# Minibinder interface with ribosome assembly protein YhbY

The target is the ribosome assembly RNA-binding protein YhbY from Piscirickettsiaceae.

Target sequence: MSKNQKLSIQQIKFLRGIAHGLNPVVTIGINGVTDSLMEEVESSLAHHELLKIKLAAAERDDRKTIIDHVVQQTGSQLVQSIGKVFVIFRAKEKSEIILPK

Starting minibinder sequence: SIDEAKEEIAKLLRDYYFGDIEDEEDLKEVLKEFLKENPEAKERFYEILEEIKKNLEEYGFEDIPEEEVEDIIEDAEYAFEEINQ

Co-folded model of the target and the binder:
Amino acid sequence: MSKNQKLSIQQIKFLRGIAHGLNPVVTIGINGVTDSLMEEVESSLAHHELLKIKLAAAERDDRKTIIDHVVQQTGSQLVQSIGKVFVIFRAKEKSEIILPK
Amino acid sequence: SIDEAKEEIAKLLRDYYFGDIEDEEDLKEVLKEFLKENPEAKERFYEILEEIKKNLEEYGFEDIPEEEVEDIIEDAEYAFEEINQ
């Protein structure tokens, strides 16, 4: 699974430290995960590596399914999931975020 | 004391946000253990959360966006309700 894709606890804490200063740049609304939304998420990940996303319309029971779908489709890793907000990470080829060991 | 319990609950919530408590299940487990040892805080849990929400700077939440503090509180309330089932 995992090994080069799975973030360590220290790496997750490091990324959460960066993420708390970010604004949500993508909002998933009532239409859910559309092709247009996925294009927006892909573009944002390509530019930022670390992306905060707001689930504006999903009920609590549906949030995990949506998050899992986005993570799977983007090949990213989940950094944080709290309430209506989640954070994903995907290193780009010329990475700007240096993860701790 | 109840004041010490409020401070500890606030710390647990910050730890959850910053990753020392990794996810919602871990939050529930840590909270369950704490409230078992602190029955007064368990009885007044919602009051404590409201006080934290009204006094964010006092409880160390000034660096977390207020909307996201509300998200933390929502998860804590859900965890508490699961503990009491």

All structures and binding effects here are computed, not measured.

## Helix 1, its loop and the acidic face of helix 4

The first mutant is Y17H+D75K. The binder's Tyr17 rests against target His20 and Ile82 and makes a backbone hydrogen bond to Gln80. The binder's Asp75 forms a salt bridge with target Arg60, touches Ile82 and hydrogen-bonds to the Gly83 backbone. With both swaps in place, the binder is predicted to bind far worse, so the starting design remains the parent sequence, the one on which mutants are built. No reliable bound structure emerges. Lysine probably repels Arg60, though the histidine may share the blame.

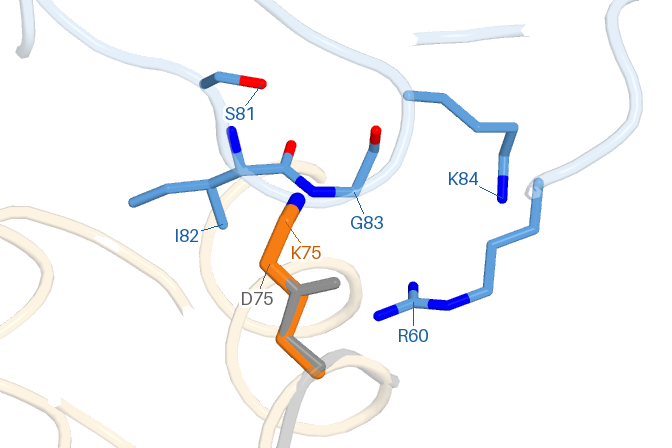
D75K laid onto the parent's pose near target Arg60, Ile82 and Gly83, with the old side chain gray, the new one orange and target residues blue. Here and below, any dashes link polar atoms that lie close in one sampled model; only those that persist from model to model count as bonds in the text.

G19A+D75E changes the binder's loop residue Gly19, which only grazes target Lys13 and Arg16, and lengthens Asp75, the partner of target Arg60. Put simply, the pair is expected to make the binder stick far less tightly. Its placement on the target becomes uncertain. Glutamate keeps the charge, so side-chain length may matter at position 75, or the loop may need glycine's flexibility.

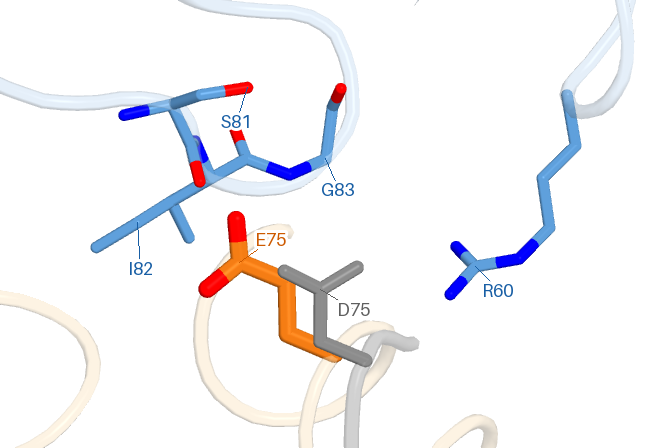
D75E laid onto the parent's pose beside target Arg60, Ile82 and Gly83.

D20S replaces a binder loop aspartate that forms a salt bridge with target Lys13. The mutant is modelled as associating less readily than the parent sequence. Ser20 makes no lasting contact, and the binder's Glu68 stops resting against target Lys52. A short, neutral side chain presumably cannot hold Lys13 as a carboxylate does.

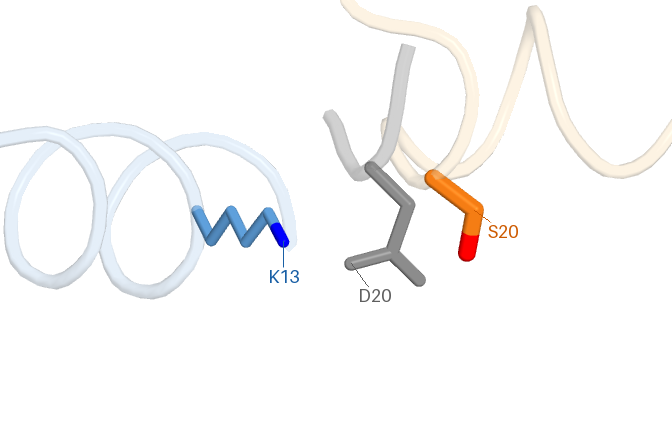
D20S beside target Lys13.

E74D shortens the helix 4 glutamate that pairs with target Arg63. The swap seems to diminish predicted affinity. Asp74 loses that bridge and only brushes target Arg60. The binder also loses the hydrogen bond from Asp71 to the target's Lys84 backbone, and the packing of Glu68 and Ile72 against target Lys52 and Ile82. The charge is unchanged, so glutamate's extra reach is the likely difference.

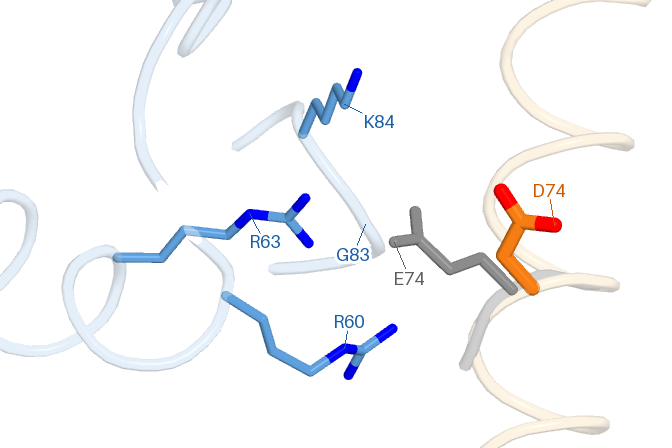
E74D with target Arg60, Arg63, Gly83 and Lys84.

D20N turns the binder's charged partner for target Lys13 into an amide of similar size. In terms of computed binding, this is a step backward from the parent sequence. Asn20 still hydrogen-bonds to Lys13, while the binder's Asp75 loses its contact with target Ile82. Together with D20S, this suggests that position 20 needs a negative charge and that polarity alone falls short.

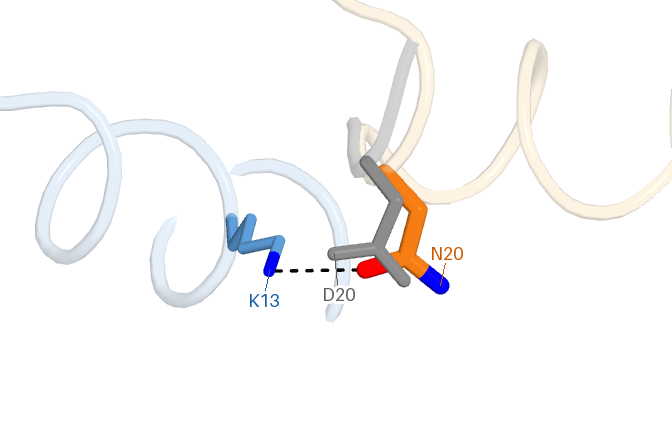
D20N beside target Lys13.

D71L+E74W puts hydrophobic side chains in place of two binder acids. Asp71 lies against target Ile82, Gly83 and Lys84 and hydrogen-bonds to the Lys84 backbone, while Glu74 pairs with target Arg63. With these swaps, the binder is predicted to bind much worse. The complex cannot be modelled with confidence. Neither new side chain can reproduce the old polar bond, which is a plausible cause, although the two effects cannot be separated.

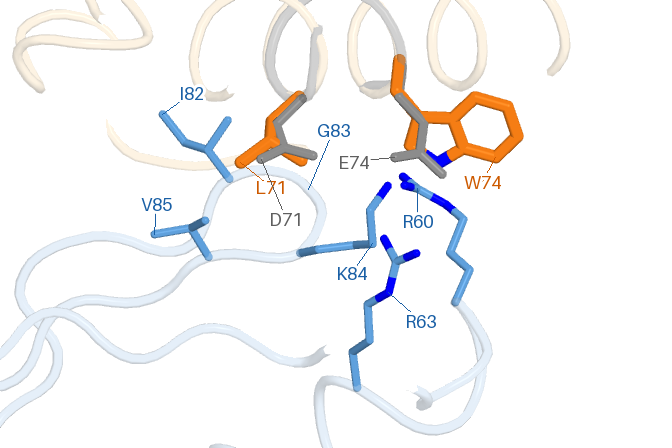
D71L+E74W laid onto the parent's pose near target Arg60, Arg63 and Ile82 through Val85.

## Around the target's Ile82

Y17V+D63K alters the binder's Tyr17, which lies on target His20 and Ile82, and its loop residue Asp63, which just reaches His20. This mutant is expected to associate less readily than the parent sequence. Val17 keeps the tyrosine's partners, Lys63 still skims His20, and the binder's Ile64 now meets His20 too. However, the binder's Tyr16 and Asp71 lose their hydrogen bonds to target Arg16 and Lys84, and its Glu68 no longer leans on target Lys52. The smaller valine may shift the fit, or the added lysine may suit this basic surface poorly.

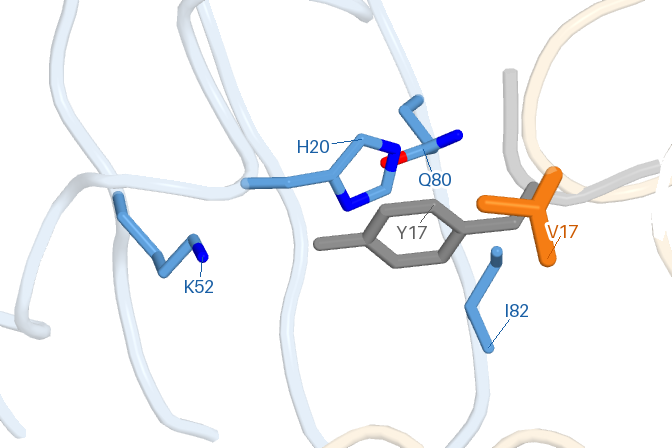
Y17V with target His20, Lys52, Gln80 and Ile82.

D75L changes only the binder aspartate that engages target Arg60, Ile82 and the Gly83 backbone. The swap appears to diminish computed affinity sharply. There is no dependable bound structure from which to read contacts. Leucine is branched like aspartate but offers neither a charge nor a hydrogen-bond acceptor, so these polar interactions probably anchor helix 4.

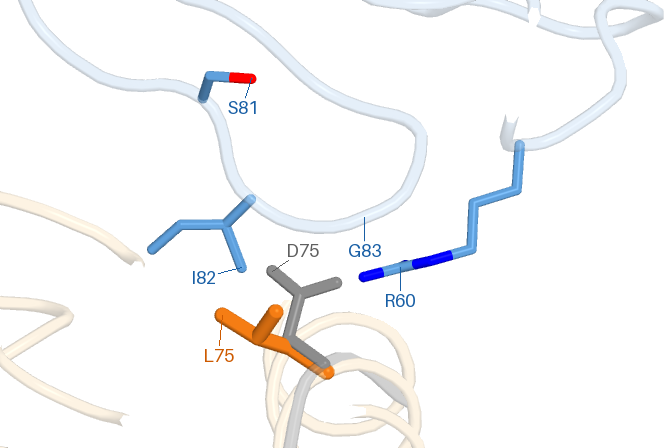
D75L laid onto the parent's pose beside target Arg60, Ile82 and Gly83.

D20G+D75E removes the binder side chain that pairs with target Lys13 and extends the one that pairs with target Arg60. For predicted binding, it is a long step backward from the parent sequence. How the mutant would dock is unclear. Both mutants containing D75E behave this way, suggesting that the site fits aspartate's length, but neither isolates the swap, and losing Asp20 is probably costly too.

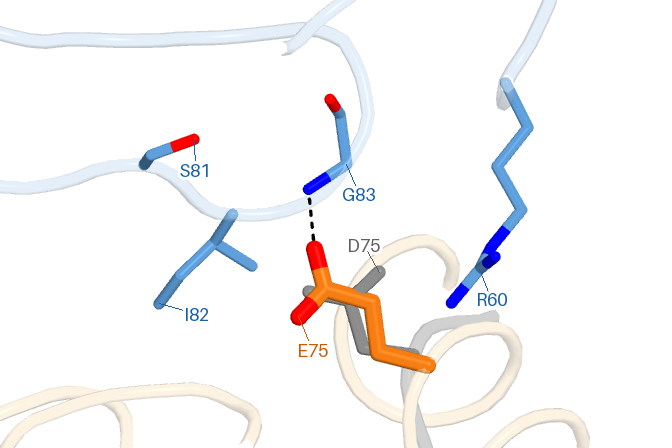
D75E with target Arg60, Ser81, Ile82 and Gly83.

P65D+I72M changes the binder's Pro65, in glancing contact with target His20, and its Ile72, which sits against target Ile82. With the pair in place, the binder is modelled as binding far worse. Asp65 finds no stable partner, Met72 only grazes Ile82, and the binder's Asp75 loses its own Ile82 contact. Flexible methionine may fit less snugly than isoleucine, and removing proline may loosen the loop.

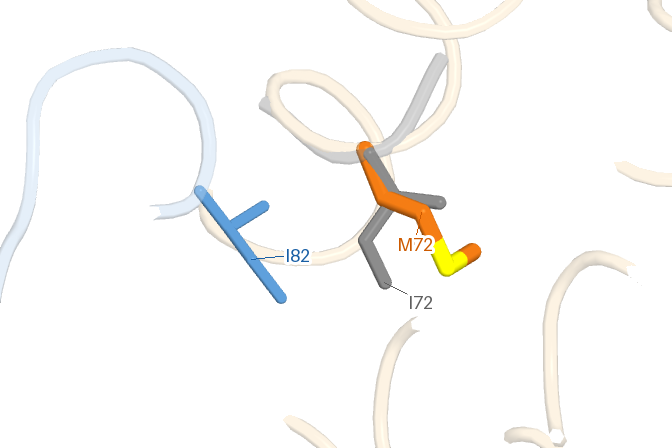
I72M beside target Ile82.

E68Y+D75V replaces the binder's Glu68, which lies along target Lys52 in a salt bridge, and its Asp75, which bonds to target Arg60 and Gly83. In short, the binder is expected to stick much less tightly. No trustworthy arrangement of the two chains appears. Judging from D75L, losing Asp75 could be enough to explain this, so little can be inferred about Tyr68.

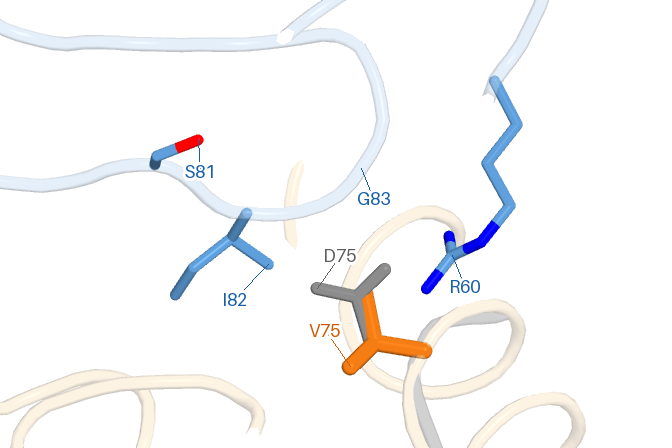
D75V laid onto the parent's pose near target Arg60, Ile82 and Gly83.

## Along the target helix from Ile9 to His20

E22Q+D26H replaces two binder acids. Glu22 touches target Ile9 and makes a backbone hydrogen bond to Arg16, while Asp26, in helix 2, has no consistent target contact. The mutant is predicted to associate more readily, and it becomes the new parent sequence. Gln22 keeps the same contacts and His26 gains none, so the contacts do not explain the gain, and neither swap can be credited alone.

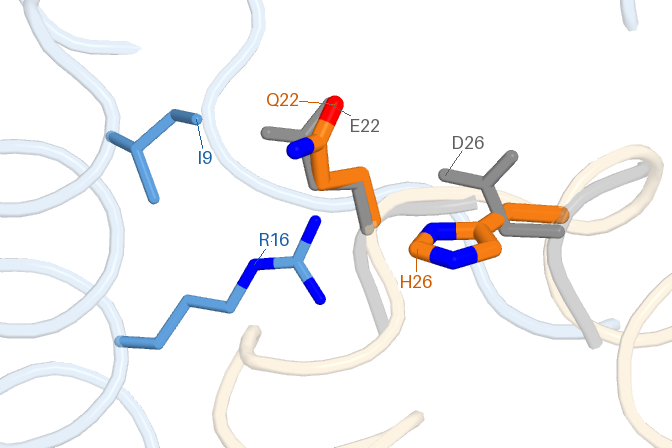
E22Q+D26H with target Ile9 and Arg16.

F18W enlarges the aromatic ring in binder helix 1 that rests on target His20. The swap seems to enhance predicted affinity, and it joins E22Q+D26H in the parent sequence. Trp18 keeps the His20 contact and also covers target Gly17. Having no side chain, glycine leaves an open patch on the target helix, which the broader indole ring probably fills.

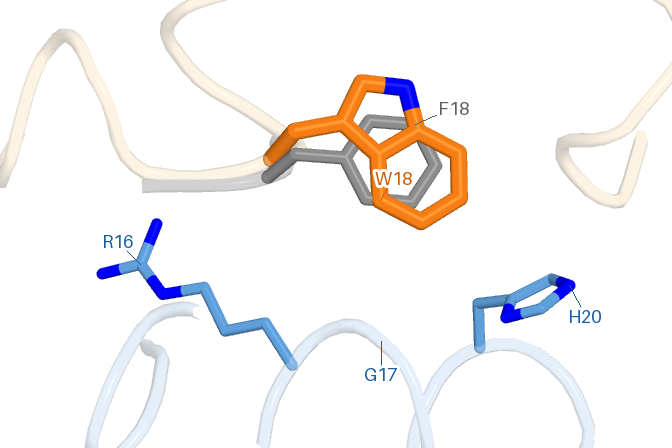
F18W with target Arg16, Gly17 and His20.

## The target's strands, the binder's aromatics and helix 2

E68D+I72A shortens two binder side chains: Glu68, paired with target Lys52, and Ile72, set against target Ile82. In terms of modelled binding, this is a large step backward from the parent sequence. Asp68 keeps the salt bridge, whereas Ala72 scarcely reaches Ile82. Lost hydrophobic contact is the likelier cause and would fit the Met72 mutant too, though neither mutant changes position 72 alone.

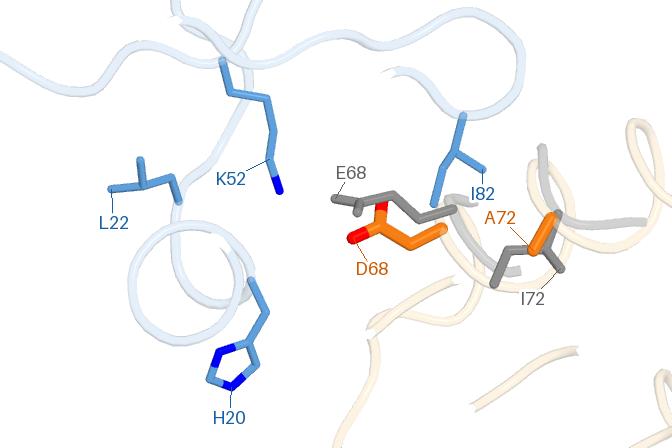
E68D+I72A with target His20, Leu22, Lys52 and Ile82.

Y17N+Y78R removes two binder rings, Tyr17 from target His20 and Ile82, and Tyr78 from alongside target Arg60. With these swaps, the binder is predicted to bind far worse. Its position on the target is unresolved. Asparagine offers little nonpolar surface, and an arginine near Arg60 is probably repelled, so either swap or both may be responsible.

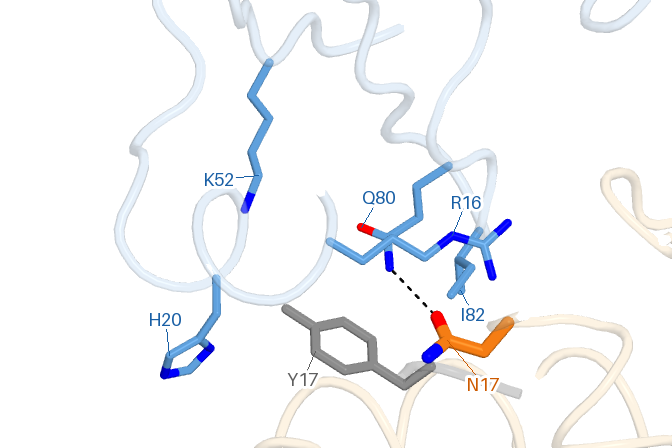
Y17N with target Arg16, His20, Gln80 and Ile82.

L35F changes a leucine in binder helix 2 that has no regular contact with the target. Put simply, the binder is expected to stick about as tightly as before, and the swap is not carried forward. Phe35 also stays out of the interface, which likely explains why it matters so little.

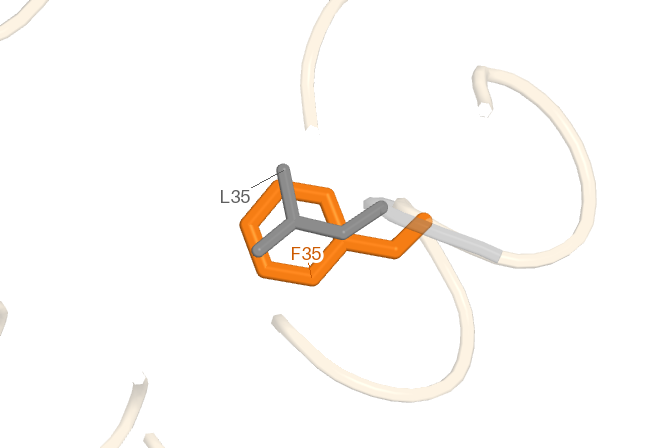
L35F, with no target residue near enough to be drawn.

D63L+E67Y swaps the binder's Asp63, at the edge of target His20, and its Glu67, which forms a salt bridge with target Lys54. The mutant is computed to associate less readily than the parent sequence. Leu63 still only skims His20, and Tyr67 trades the bridge for faint contacts with target Leu22, Pro24 and Lys52. The missing charge pair is a plausible cause, but a cost from replacing Asp63 cannot be excluded.

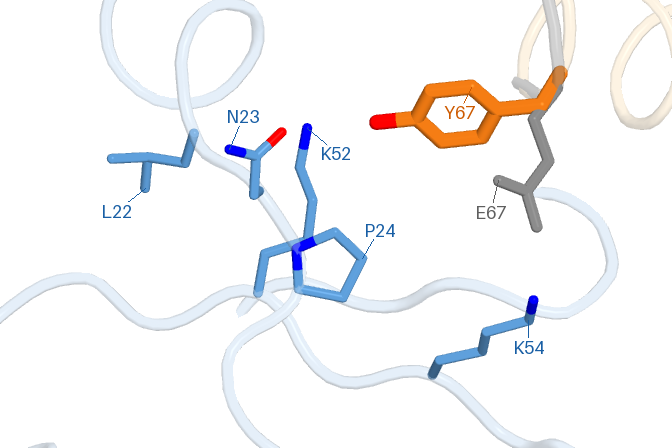
E67Y with target Leu22, Pro24, Lys52 and Lys54.

W18Q puts a flexible amide in place of the binder ring that covers target Gly17 and His20. The swap appears to diminish predicted affinity greatly and is not kept. Gln18 makes only light contact with target Lys13, Arg16 and His20, and a new backbone hydrogen bond from the binder's Tyr17 to His20 does not compensate. The order of tryptophan over phenylalanine over glutamine suggests that this site rewards broad aromatic surface.

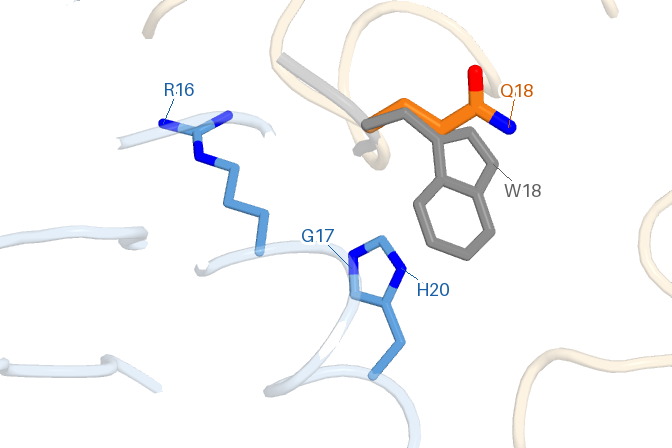
W18Q with target Arg16, Gly17 and His20.

## The whole interface

The best design carries F18W+E22Q+D26H. It is predicted to bind far better than the starting design, and its interface is modelled with confidence.

Final sequence: SIDEAKEEIAKLLRDYYWGDIQDEEHLKEVLKEFLKENPEAKERFYEILEEIKKNLEEYGFEDIPEEEVEDIIEDAEYAFEEINQ

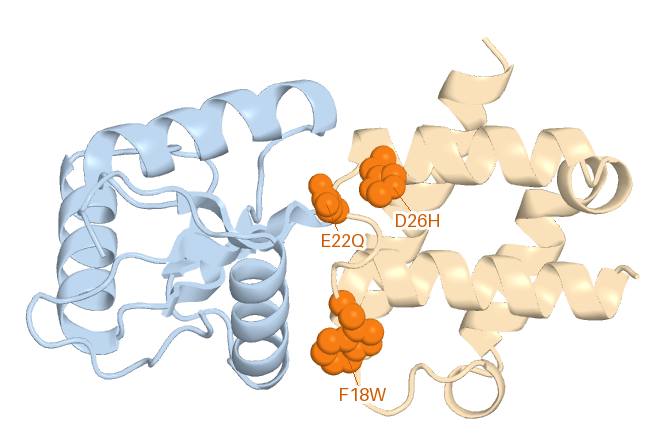
The whole final complex, with the target pale blue, the binder pale orange and the side chains of F18W+E22Q+D26H as orange spheres.

The predictions favor a binder that meets this basic surface with well-placed acids. The binder's Asp75 looks especially important, engaging both target Arg60 and the Gly83 backbone, and every mutant that replaces it fares far worse. Single swaps also favor a negative charge at binder position 20, facing target Lys13, and glutamate's length at position 74, facing target Arg63. Paired swaps give less direct support to the binder's Asp71, at the target's Lys84 backbone, and its Glu67, at target Lys54.

For packing, the predictions favor a large aromatic at binder position 18, with tryptophan over target Gly17 and His20 the best of those tried. They also point to keeping the binder's Tyr17 and Ile72 around target Ile82, although that evidence comes from paired swaps.

The changes to avoid are neutralizing the salt-bridging acids, altering side-chain length at positions 74 and 75, shrinking the side chains that cover target His20 and Ile82, and probably placing positive charge near target Arg60. Not every acid is needed: the binder's Glu22 and Asp26 form no salt bridge with the target, and replacing them together with glutamine and histidine improves predicted binding.